Student: The target is a histidine kinase from Thalassorhabdomicrobium marinisediminis.

Target sequence: MQFSGKVEFGKLQNALDKMHFAITISNLSAPDQPLVYFNPAFQTLTGATAEHLGQNCRFLQGDTENDAARAEIRTALTEKRPTLVVLKNVHQQSGELFHNLLMLEHVGVYENAPELAVGTQFGLLPEELNDMDLPDGQVRHSVVAQVADTILRTRLQRRRIASDTAVRLLQSWSIMAAQPGPA

Starting nanobody, numbered sequentially along the chain: QVQLQESGGGLVQAGGSLRLSCAVSGSGFEILIMDWYRQAPGKQRELVASLILGEFTRYADSVKGRFTITRDNAKNTVYLQMNSLKPEDTAVYYCHAVAVADDDPEDPDQYWGQGTQVTVSS

Predicted complex (target, then binder):
């Protein structure tokens, strides 16, 4: 789903729409960094609708506490470095709380294109949350714990590949968009 | 599972041409990105060329205008045509893919070939 009249993605939109992981694009050159695109996977994850285009992603946060993650996002975008944070978000249709693993990266633009941020988002699974909420002093010490850690690292690796894919798609578009069209 | 096999490497005179092939095998996958990387002795592996979603091409500055990445969908093969070769192009060339499995489309993964040696003599 694309915010019409602001940024035209053309063929890139078809590719992003088909991705099975949640992708957002924000315009960093506009006030308050509005969403200019998100795909169907993002809608499924978050309950977002067309009304949310043109808004900052904070609409997902409700009353949740995300101050440290928001501060990291601001710093990373200013420094133009990739970042990974966990946000507490509210599903926009069901109202359920969920943990959103966000990988965010600034995509450099050339002279004639806006500066953009690409986000990919993943809902954390219960076992990922259990690792974060373990009882006091308890560290799993077993073959089961080692298998669980391996699974989580493999999932994180694949999520990084998904994020890198989205970034590389947008970088290719940004380079093409910076080129003059035919006369 | 995606499997990649490179071929077409060898010894070639400077100024010559060589075409590398990367045969893609396996079923139940969608390829998102096909890359060629290279690694010269003592150096880090570097990206040389990319074919993204079968449409968008990118090249390292050092090879622009000399190298071309293409895909033959009927043969499920990706090529790297290397023209005007220089001794600095000497390296092991690797095929690389980012793909999603049909039964796990939310989690792309990456796959590497074993590499093929290209040696450009002066």
């Amino acid at each position: 789903m694309q915010f019409s009249g602001k940024v035209e993605f053309g063929k890139l939109q078809n590719a992003l729409d088909k991705m099975h992981f949640a992708i957002t694009i924000s315009n960093l050159s506009a006030p308050d960094q509005p969403l200019v695109y998100f795909n169907p996977a993002f809608q499924t994850l978050t309950g977002a609708t067309a009304e949310h285009l043109g808004q900052n992603c904070r609409f997902l946060q409700g009353d949740t506490e995300n101050d440290a993650a928001r501060a990291e996002i601001r710093t990373a975008l200013t420094e133009k470095r990739p970042t990974l944070v966990v946000l507490k978000n509210v599903h926009q249709q069901s109202g359920e709380l969920f943990h959103n693993l966000l990988m965010l990266e600034h995509v450099g633009v050339y002279e004639n294109a806006p500066e953009l941020a690409v986000g990919t988002q993943f809902g954390l699974l219960p076992e990922e949350l259990n690792d974060m909420d373990l009882p006091d002093g308890q560290v799993r010490h077993s073959v089961v714990a080692q298998v669980a850690d391996t699974i989580l690292r493999t999932r994180l690796q694949r999520r990084r590949i998904a994020s890198d894919t989205a970034v590389r798609l947008l970088q290719s578009w940004s380079i093409m968009a910076a080129q003059p069209g035919p006369a | 599972q995606v499997q990649l096999q490179e071929s077409g490497g060898g010894l070639v005179q400077a100024g010559g041409s060589l075409r590398l092939s990367c045969a893609v095998s396996g079923s139940g996958f969608e390829i998102l990105i096909m890359d060629w990387y290279r690694q010269a002795p003592g150096k880090q592996r570097e990206l040389v060329a990319s074919l993204i979603l079968g449409e968008f091409t990118r090249y390292a500055d050092s090879v622009k205008g000399r190298f071309t990445i293409t895909r033959d969908n009927a043969k499920n093969t990706v090529y790297l045509q290397m023209n005007s070769l220089k001794p600095e192009d000497t390296a092991v060339y690797y095929c690389h893919a980012v793909a999603v499995a049909d039964d796990d489309p939310e989690d792309p993964d990456q796959y590497w070939g074993q590499g093929t040696q290209v040696t450009v003599s002066s």

Tutor: All structures and binding effects here are predicted by computation, not measured in a laboratory.

Student: What does Asp35→Asn/Leu53→Ala do to the binder? Asp35 forms a salt bridge with target Arg168, and Leu53 rests against target Ala15 and Leu169.

Tutor: Computed binding goes down, so the starting design remains the current lead. No reliable bound structure emerges. Losing either the charge pair or the nonpolar bulk could be responsible.

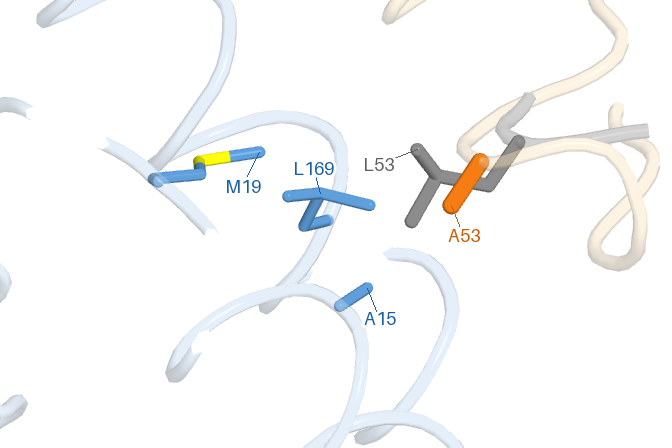
Leu53→Ala near target Ala15, Met19 and Leu169, with the old side chain gray, the new one orange and target residues blue. Here and below, any dashes link polar atoms that lie close in one sampled model; the description keeps to bonds found in a majority of the models.

Student: And Asp104→Thr/Pro108→Gly, in CDR3? Asp104 pairs with target Arg158, while Pro108 sits on target Phe21, Ile161 and Ala162.

Tutor: The pair is predicted to be tolerated, without a gain, and is not kept. Thr104 makes a backbone hydrogen bond to target His20, perhaps offsetting the packing that Gly108 largely loses.

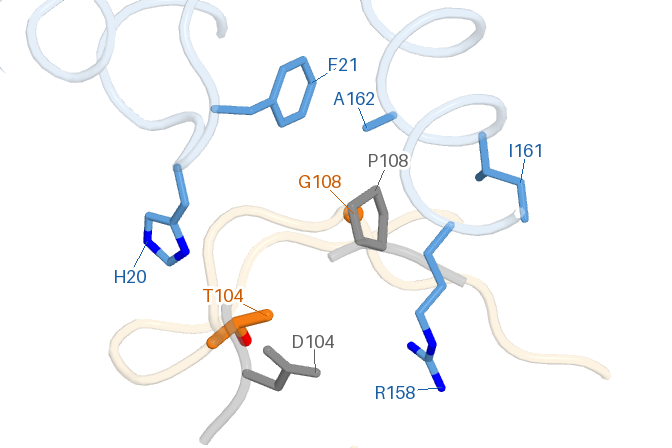
Pro108→Gly/Asp104→Thr with target His20, Phe21, Arg158, Ile161 and Ala162.

Student: How about Asp35→Val/Gln110→Tyr? Asp35 has its bridge to target Arg168, and Gln110 lies against target Ile161.

Tutor: This variant comes out behind in the prediction. Tyr110 keeps that contact and adds a hydrogen bond to target Asp164, but Val35 hardly reaches Arg168, which also loses its bond to binder Ser50. Leaving the arginine without these partners probably outweighs the addition.

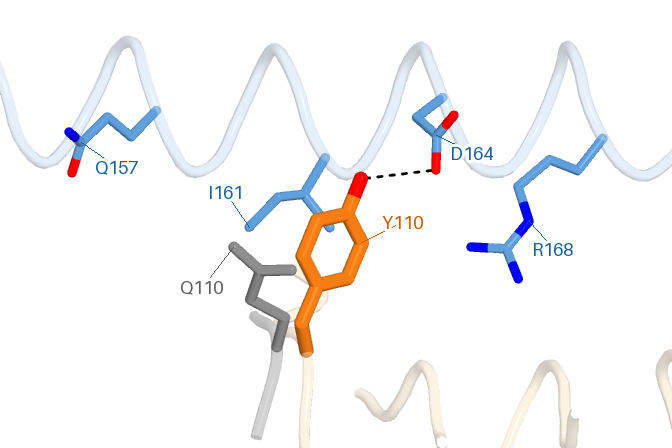
Gln110→Tyr beside target Gln157, Ile161, Asp164 and Arg168.

Student: What happens with Arg58→Leu/Val100→Thr? Arg58, in CDR2, hydrogen-bonds to target Gln171; Val100 has no lasting contact.

Tutor: Computed binding goes up, making this the current lead. Leu58 lies along target Arg168, Gln171 and Ser172. Binder Phe56 gains target Leu12 and Trp173, and binder Thr57 gains a backbone hydrogen bond to Ser172. Thr100 has no steady partner, so leucine is the likelier cause, perhaps by removing a positive charge near Arg168.

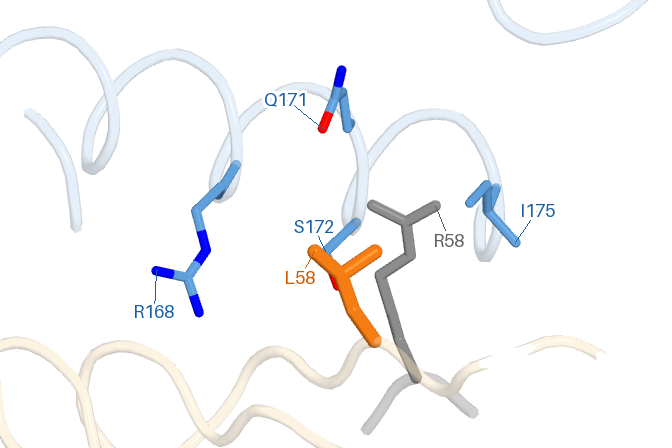
Arg58→Leu alongside target Arg168, Gln171, Ser172 and Ile175.

Student: What of Asp35→Gln/Phe56→Tyr? Asp35 pairs with target Arg168, and Phe56 nestles among target Lys11, Leu12, Leu169 and Trp173.

Tutor: That is predicted to be severely damaging, and no dependable complex is modelled. Every variant so far that removes Asp35 falls behind, which suggests its charge matters, though tyrosine's share cannot be separated here.

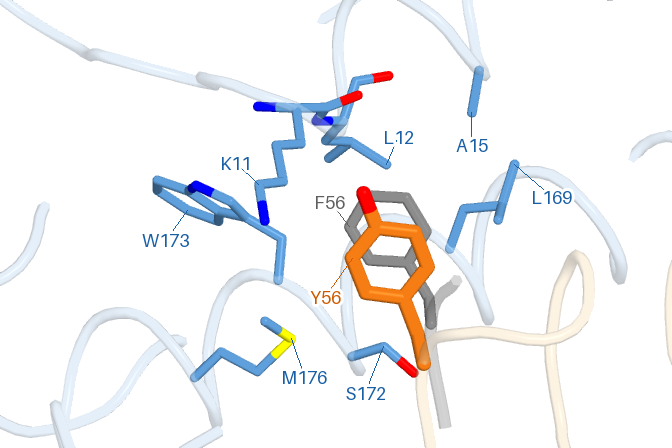
Phe56→Tyr among target Lys11, Leu12, Leu169, Trp173 and Met176.

Student: And Ile33→Val/Asp107→Gln? Ile33, in CDR1, touches target Thr165 and Arg168; Asp107 leans on target Arg158.

Tutor: Together they are predicted to improve binding, and both enter the current lead. Val33 only grazes the old partners, Gln107 still meets Arg158, and binder Leu32 loses Thr165. These contacts do not explain the gain.

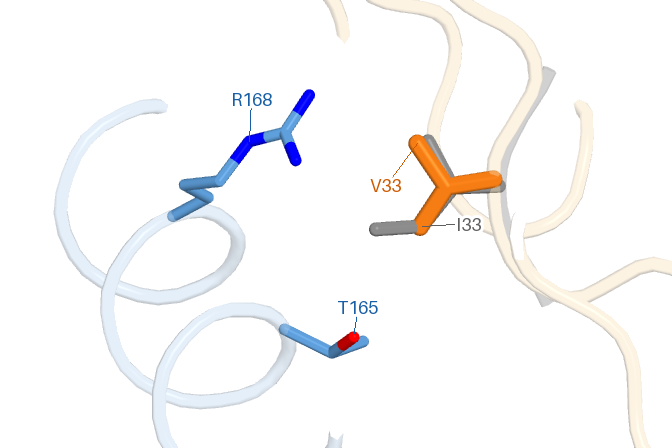
Ile33→Val next to target Thr165 and Arg168.

Student: Does Pro105→Leu/Gln110→Thr matter? Pro105 contacts target His20, and Gln110 target Ile161.

Tutor: Computed binding holds about level, so the current lead stays. Each replacement keeps the same partner, suggesting that these contacts accept different shapes.

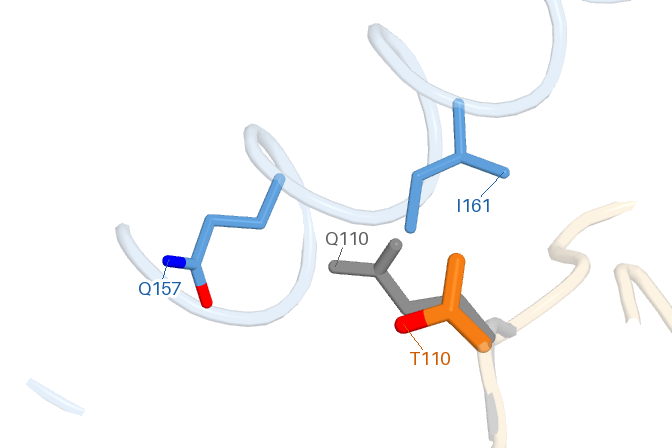
Gln110→Thr near target Gln157 and Ile161.

Student: How does Val33→Thr/Pro105→Lys fare? Val33 skims target Thr165 and Arg168, while Pro105 rests on target His20.

Tutor: It comes out roughly even in the prediction and is not adopted. Thr33 stays marginal, and Lys105 still meets His20. Arg168 trades a hydrogen bond with binder Ser50 for one with binder Tyr37, possibly an even exchange.

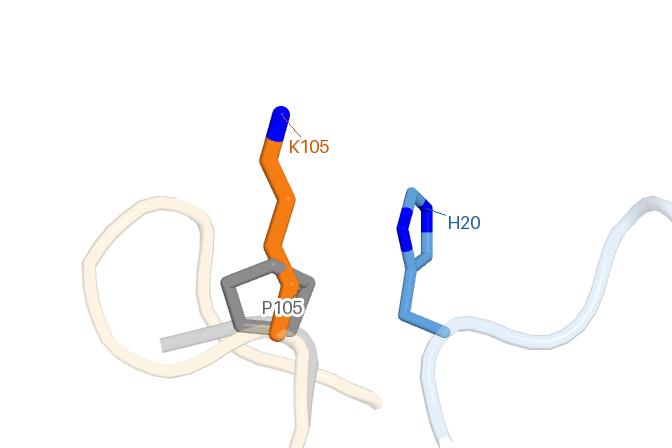
Pro105→Lys beside target His20.

Student: What about Leu58→Arg/Pro108→Thr? Leu58 covers target Arg168, Gln171 and Ser172; Pro108 covers target Phe21, Ile161 and Ala162.

Tutor: Computed binding goes down sharply. Arg58 bonds to Gln171 again, but binder Thr57 loses its bond to Ser172, and Thr108 holds only Ala162. Undoing the earlier CDR2 change and uncovering a nonpolar patch may both contribute.

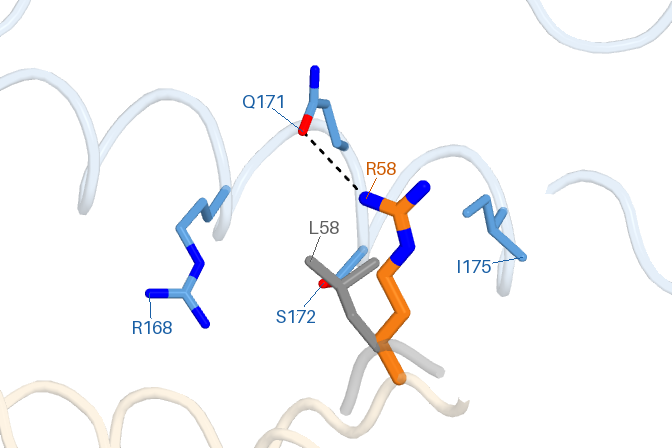
Leu58→Arg with target Arg168, Gln171, Ser172 and Ile175.

Student: And Leu53→Trp/Glu55→Trp/Phe56→His? Leu53 now touches target Ala15 and Met19, Glu55 pairs with target Lys11, and Phe56 contacts target Lys11, Leu12, Ala15, Leu169 and Met176.

Tutor: The combination is predicted to impair binding. Trp53 merely brushes target Lys18, Trp55 swaps the salt bridge for contact with Lys11 and Leu12, and His56 retains only Met176. The smaller, more polar histidine probably fills this greasy site poorly, although the tryptophans may share the blame.

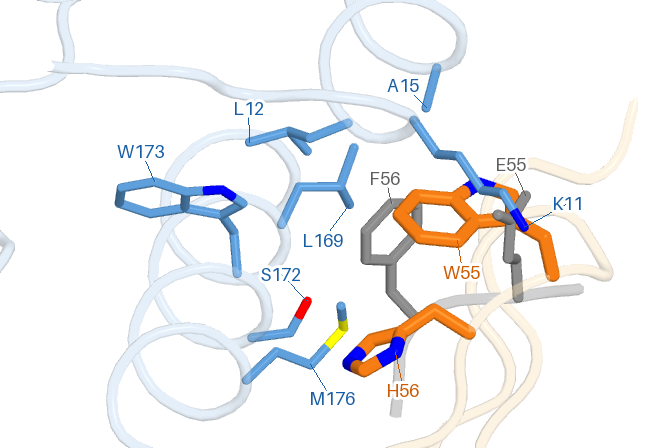
Phe56→His/Glu55→Trp amid target Lys11, Leu12, Ala15, Leu169 and Met176.

Student: What follows from Phe56→Tyr/Leu58→Trp? Phe56 occupies that same site, and Leu58 lies on target Arg168, Gln171 and Ser172.

Tutor: These changes are predicted to be tolerated, leaving the current lead in place. Tyr56 fits against target Leu12, Leu169, Trp173 and Met176, while Trp58 just reaches target Ser172 and Ile175. That makes the lost aspartate the likelier problem in Asp35→Gln/Phe56→Tyr.

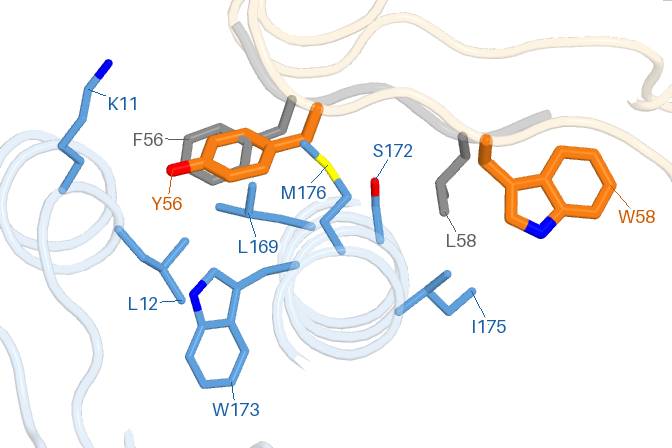
Phe56→Tyr/Leu58→Trp with target Leu12, Leu169, Ser172, Trp173, Ile175 and Met176.

Student: And Leu32→Asp/Leu58→Tyr? Leu32 lightly touches target Met19 and Phe21; Leu58 has the same partners as before.

Tutor: This variant comes out far behind in the prediction. Asp32 scarcely meets target Thr165, Tyr58 skims target Ser172 and Ile175, and binder Leu53 loses Met19. Since tryptophan sits similarly at 58 without evident harm, a charge near nonpolar residues at 32 is the stronger suspect.

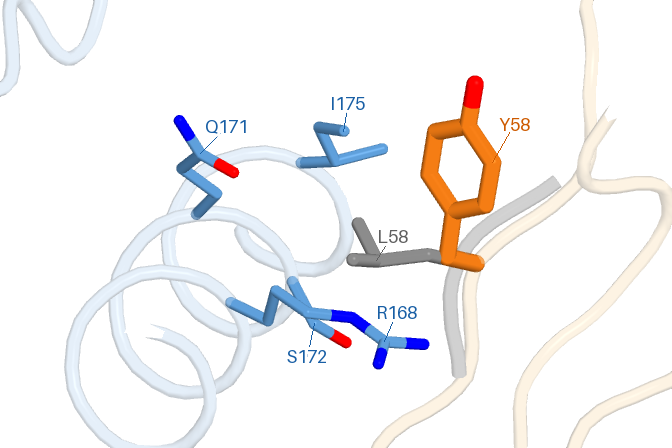
Leu58→Tyr near target Arg168, Gln171, Ser172 and Ile175.

Student: How about Leu53→Phe/Pro105→Asn/Glu106→Ser? Leu53 meets target Ala15 and Met19; the other two rest against target His20.

Tutor: Computed binding goes down. Phe53 adds target Leu169 and Asn105 hydrogen-bonds to His20, but Ser106 keeps little contact and binder Phe56 loses Ala15. With gains and losses mixed, the cause is unclear.

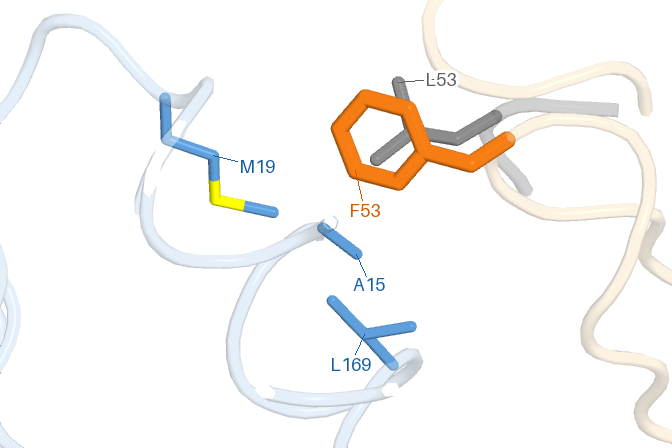
Leu53→Phe beside target Ala15, Met19 and Leu169.

Student: What does Leu32→Ile/Pro108→Phe do? Leu32 grazes target Met19 and Phe21, and Pro108 sits on target Phe21, Ile161 and Ala162.

Tutor: Predicted binding hardly moves, and neither change is kept. Ile32 remains peripheral, and Phe108 has proline's partners, so the patch apparently has room for a larger nonpolar group.

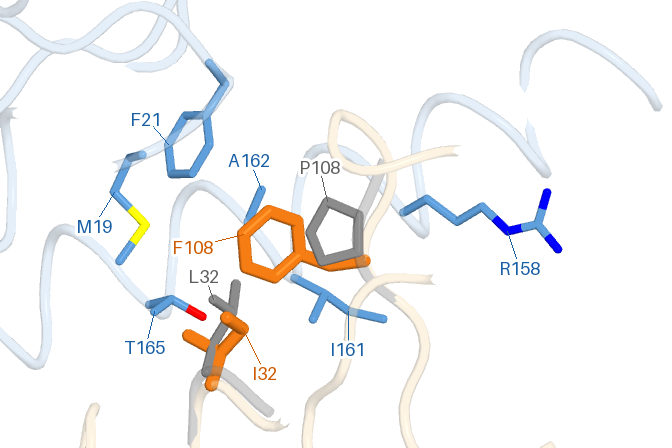
Pro108→Phe/Leu32→Ile with target Met19, Phe21, Ile161, Ala162 and Thr165.

Student: And Leu53→Met/Leu58→Phe/Pro108→Leu? Leu53 contacts target Ala15 and Met19, Leu58 target Arg168, Gln171 and Ser172, and Pro108 that same patch.

Tutor: The set is predicted to be advantageous and becomes the current lead. Met53 adds target Leu169, while Phe58 only brushes target Ser172 and Ile175. Leu108 covers the patch, reaches target Thr165 and forms a backbone-to-backbone hydrogen bond with target Arg158. Unlike proline, leucine has a backbone NH to donate, which may help, but no single change can take the credit.

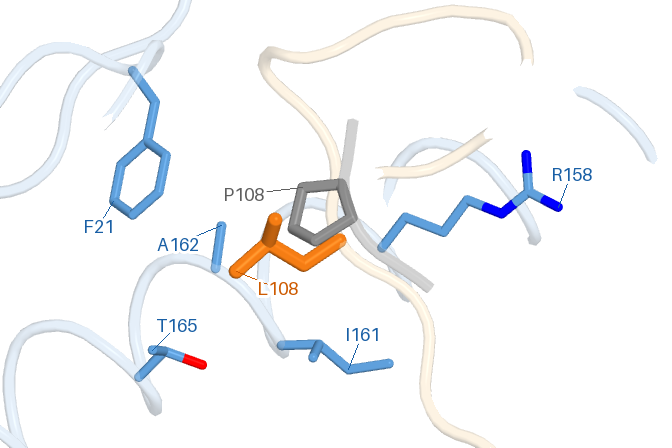
Pro108→Leu among target Phe21, Arg158, Ile161, Ala162 and Thr165.

Student: What about Gln107→Glu/Leu108→Asp? Gln107 lies against target Arg155 and Arg158, and Leu108 has the contacts just described.

Tutor: They are predicted to impair binding greatly. Glu107 gains a salt bridge to Arg158, but Asp108 keeps only target Ala162 and loses the backbone bond. Placing a carboxylate on a nonpolar patch probably costs more than the bridge returns.

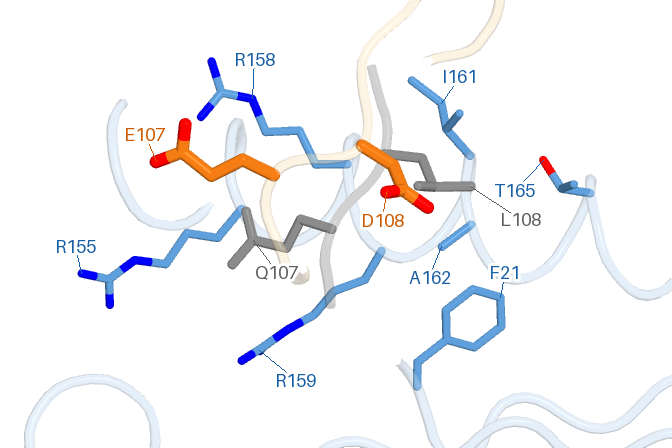
Leu108→Asp/Gln107→Glu with target Phe21, Arg155, Arg158, Ile161 and Ala162.

Student: Which design is best overall?

Tutor: The one carrying Ile33→Val/Leu53→Met/Arg58→Phe/Val100→Thr/Asp107→Gln/Pro108→Leu. It comes out far ahead of the start in the prediction, with a confidently modelled interface.

Its sequence: QVQLQESGGGLVQAGGSLRLSCAVSGSGFEILVMDWYRQAPGKQRELVASLIMGEFTFYADSVKGRFTITRDNAKNTVYLQMNSLKPEDTAVYYCHAVATADDDPEQLDQYWGQGTQVTVSS

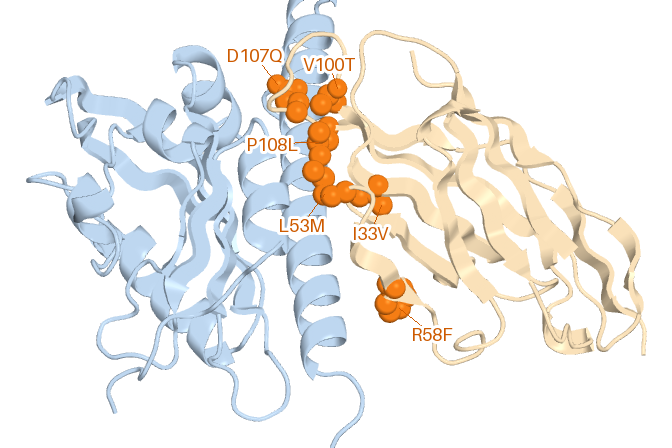
The whole final complex, with the target pale blue, the binder pale orange and side chains differing from the start as orange spheres.

Student: What does this target want from a binder?

Tutor: The predictions favor nonpolar packing together with acidic partners for the target's arginines. Binder Asp35, supported by Ser50, holds target Arg168, while binder Asp103 and Asp109 pair with target Arg158.

In CDR2, they favor phenylalanine or tyrosine at 56, against target Leu12, Leu169, Trp173 and Met176, with methionine or leucine at 53 and leucine or phenylalanine at 58. In CDR3, leucine at 108 suits the patch of target Phe21, Ile161 and Ala162. Binder position 105 is more forgiving, accepting leucine or lysine.

They argue against replacing binder Asp35, and against aspartate at 32, histidine at 56, arginine at 58, and threonine or aspartate at 108. Every variant combines changes, so each of these preferences remains an inference.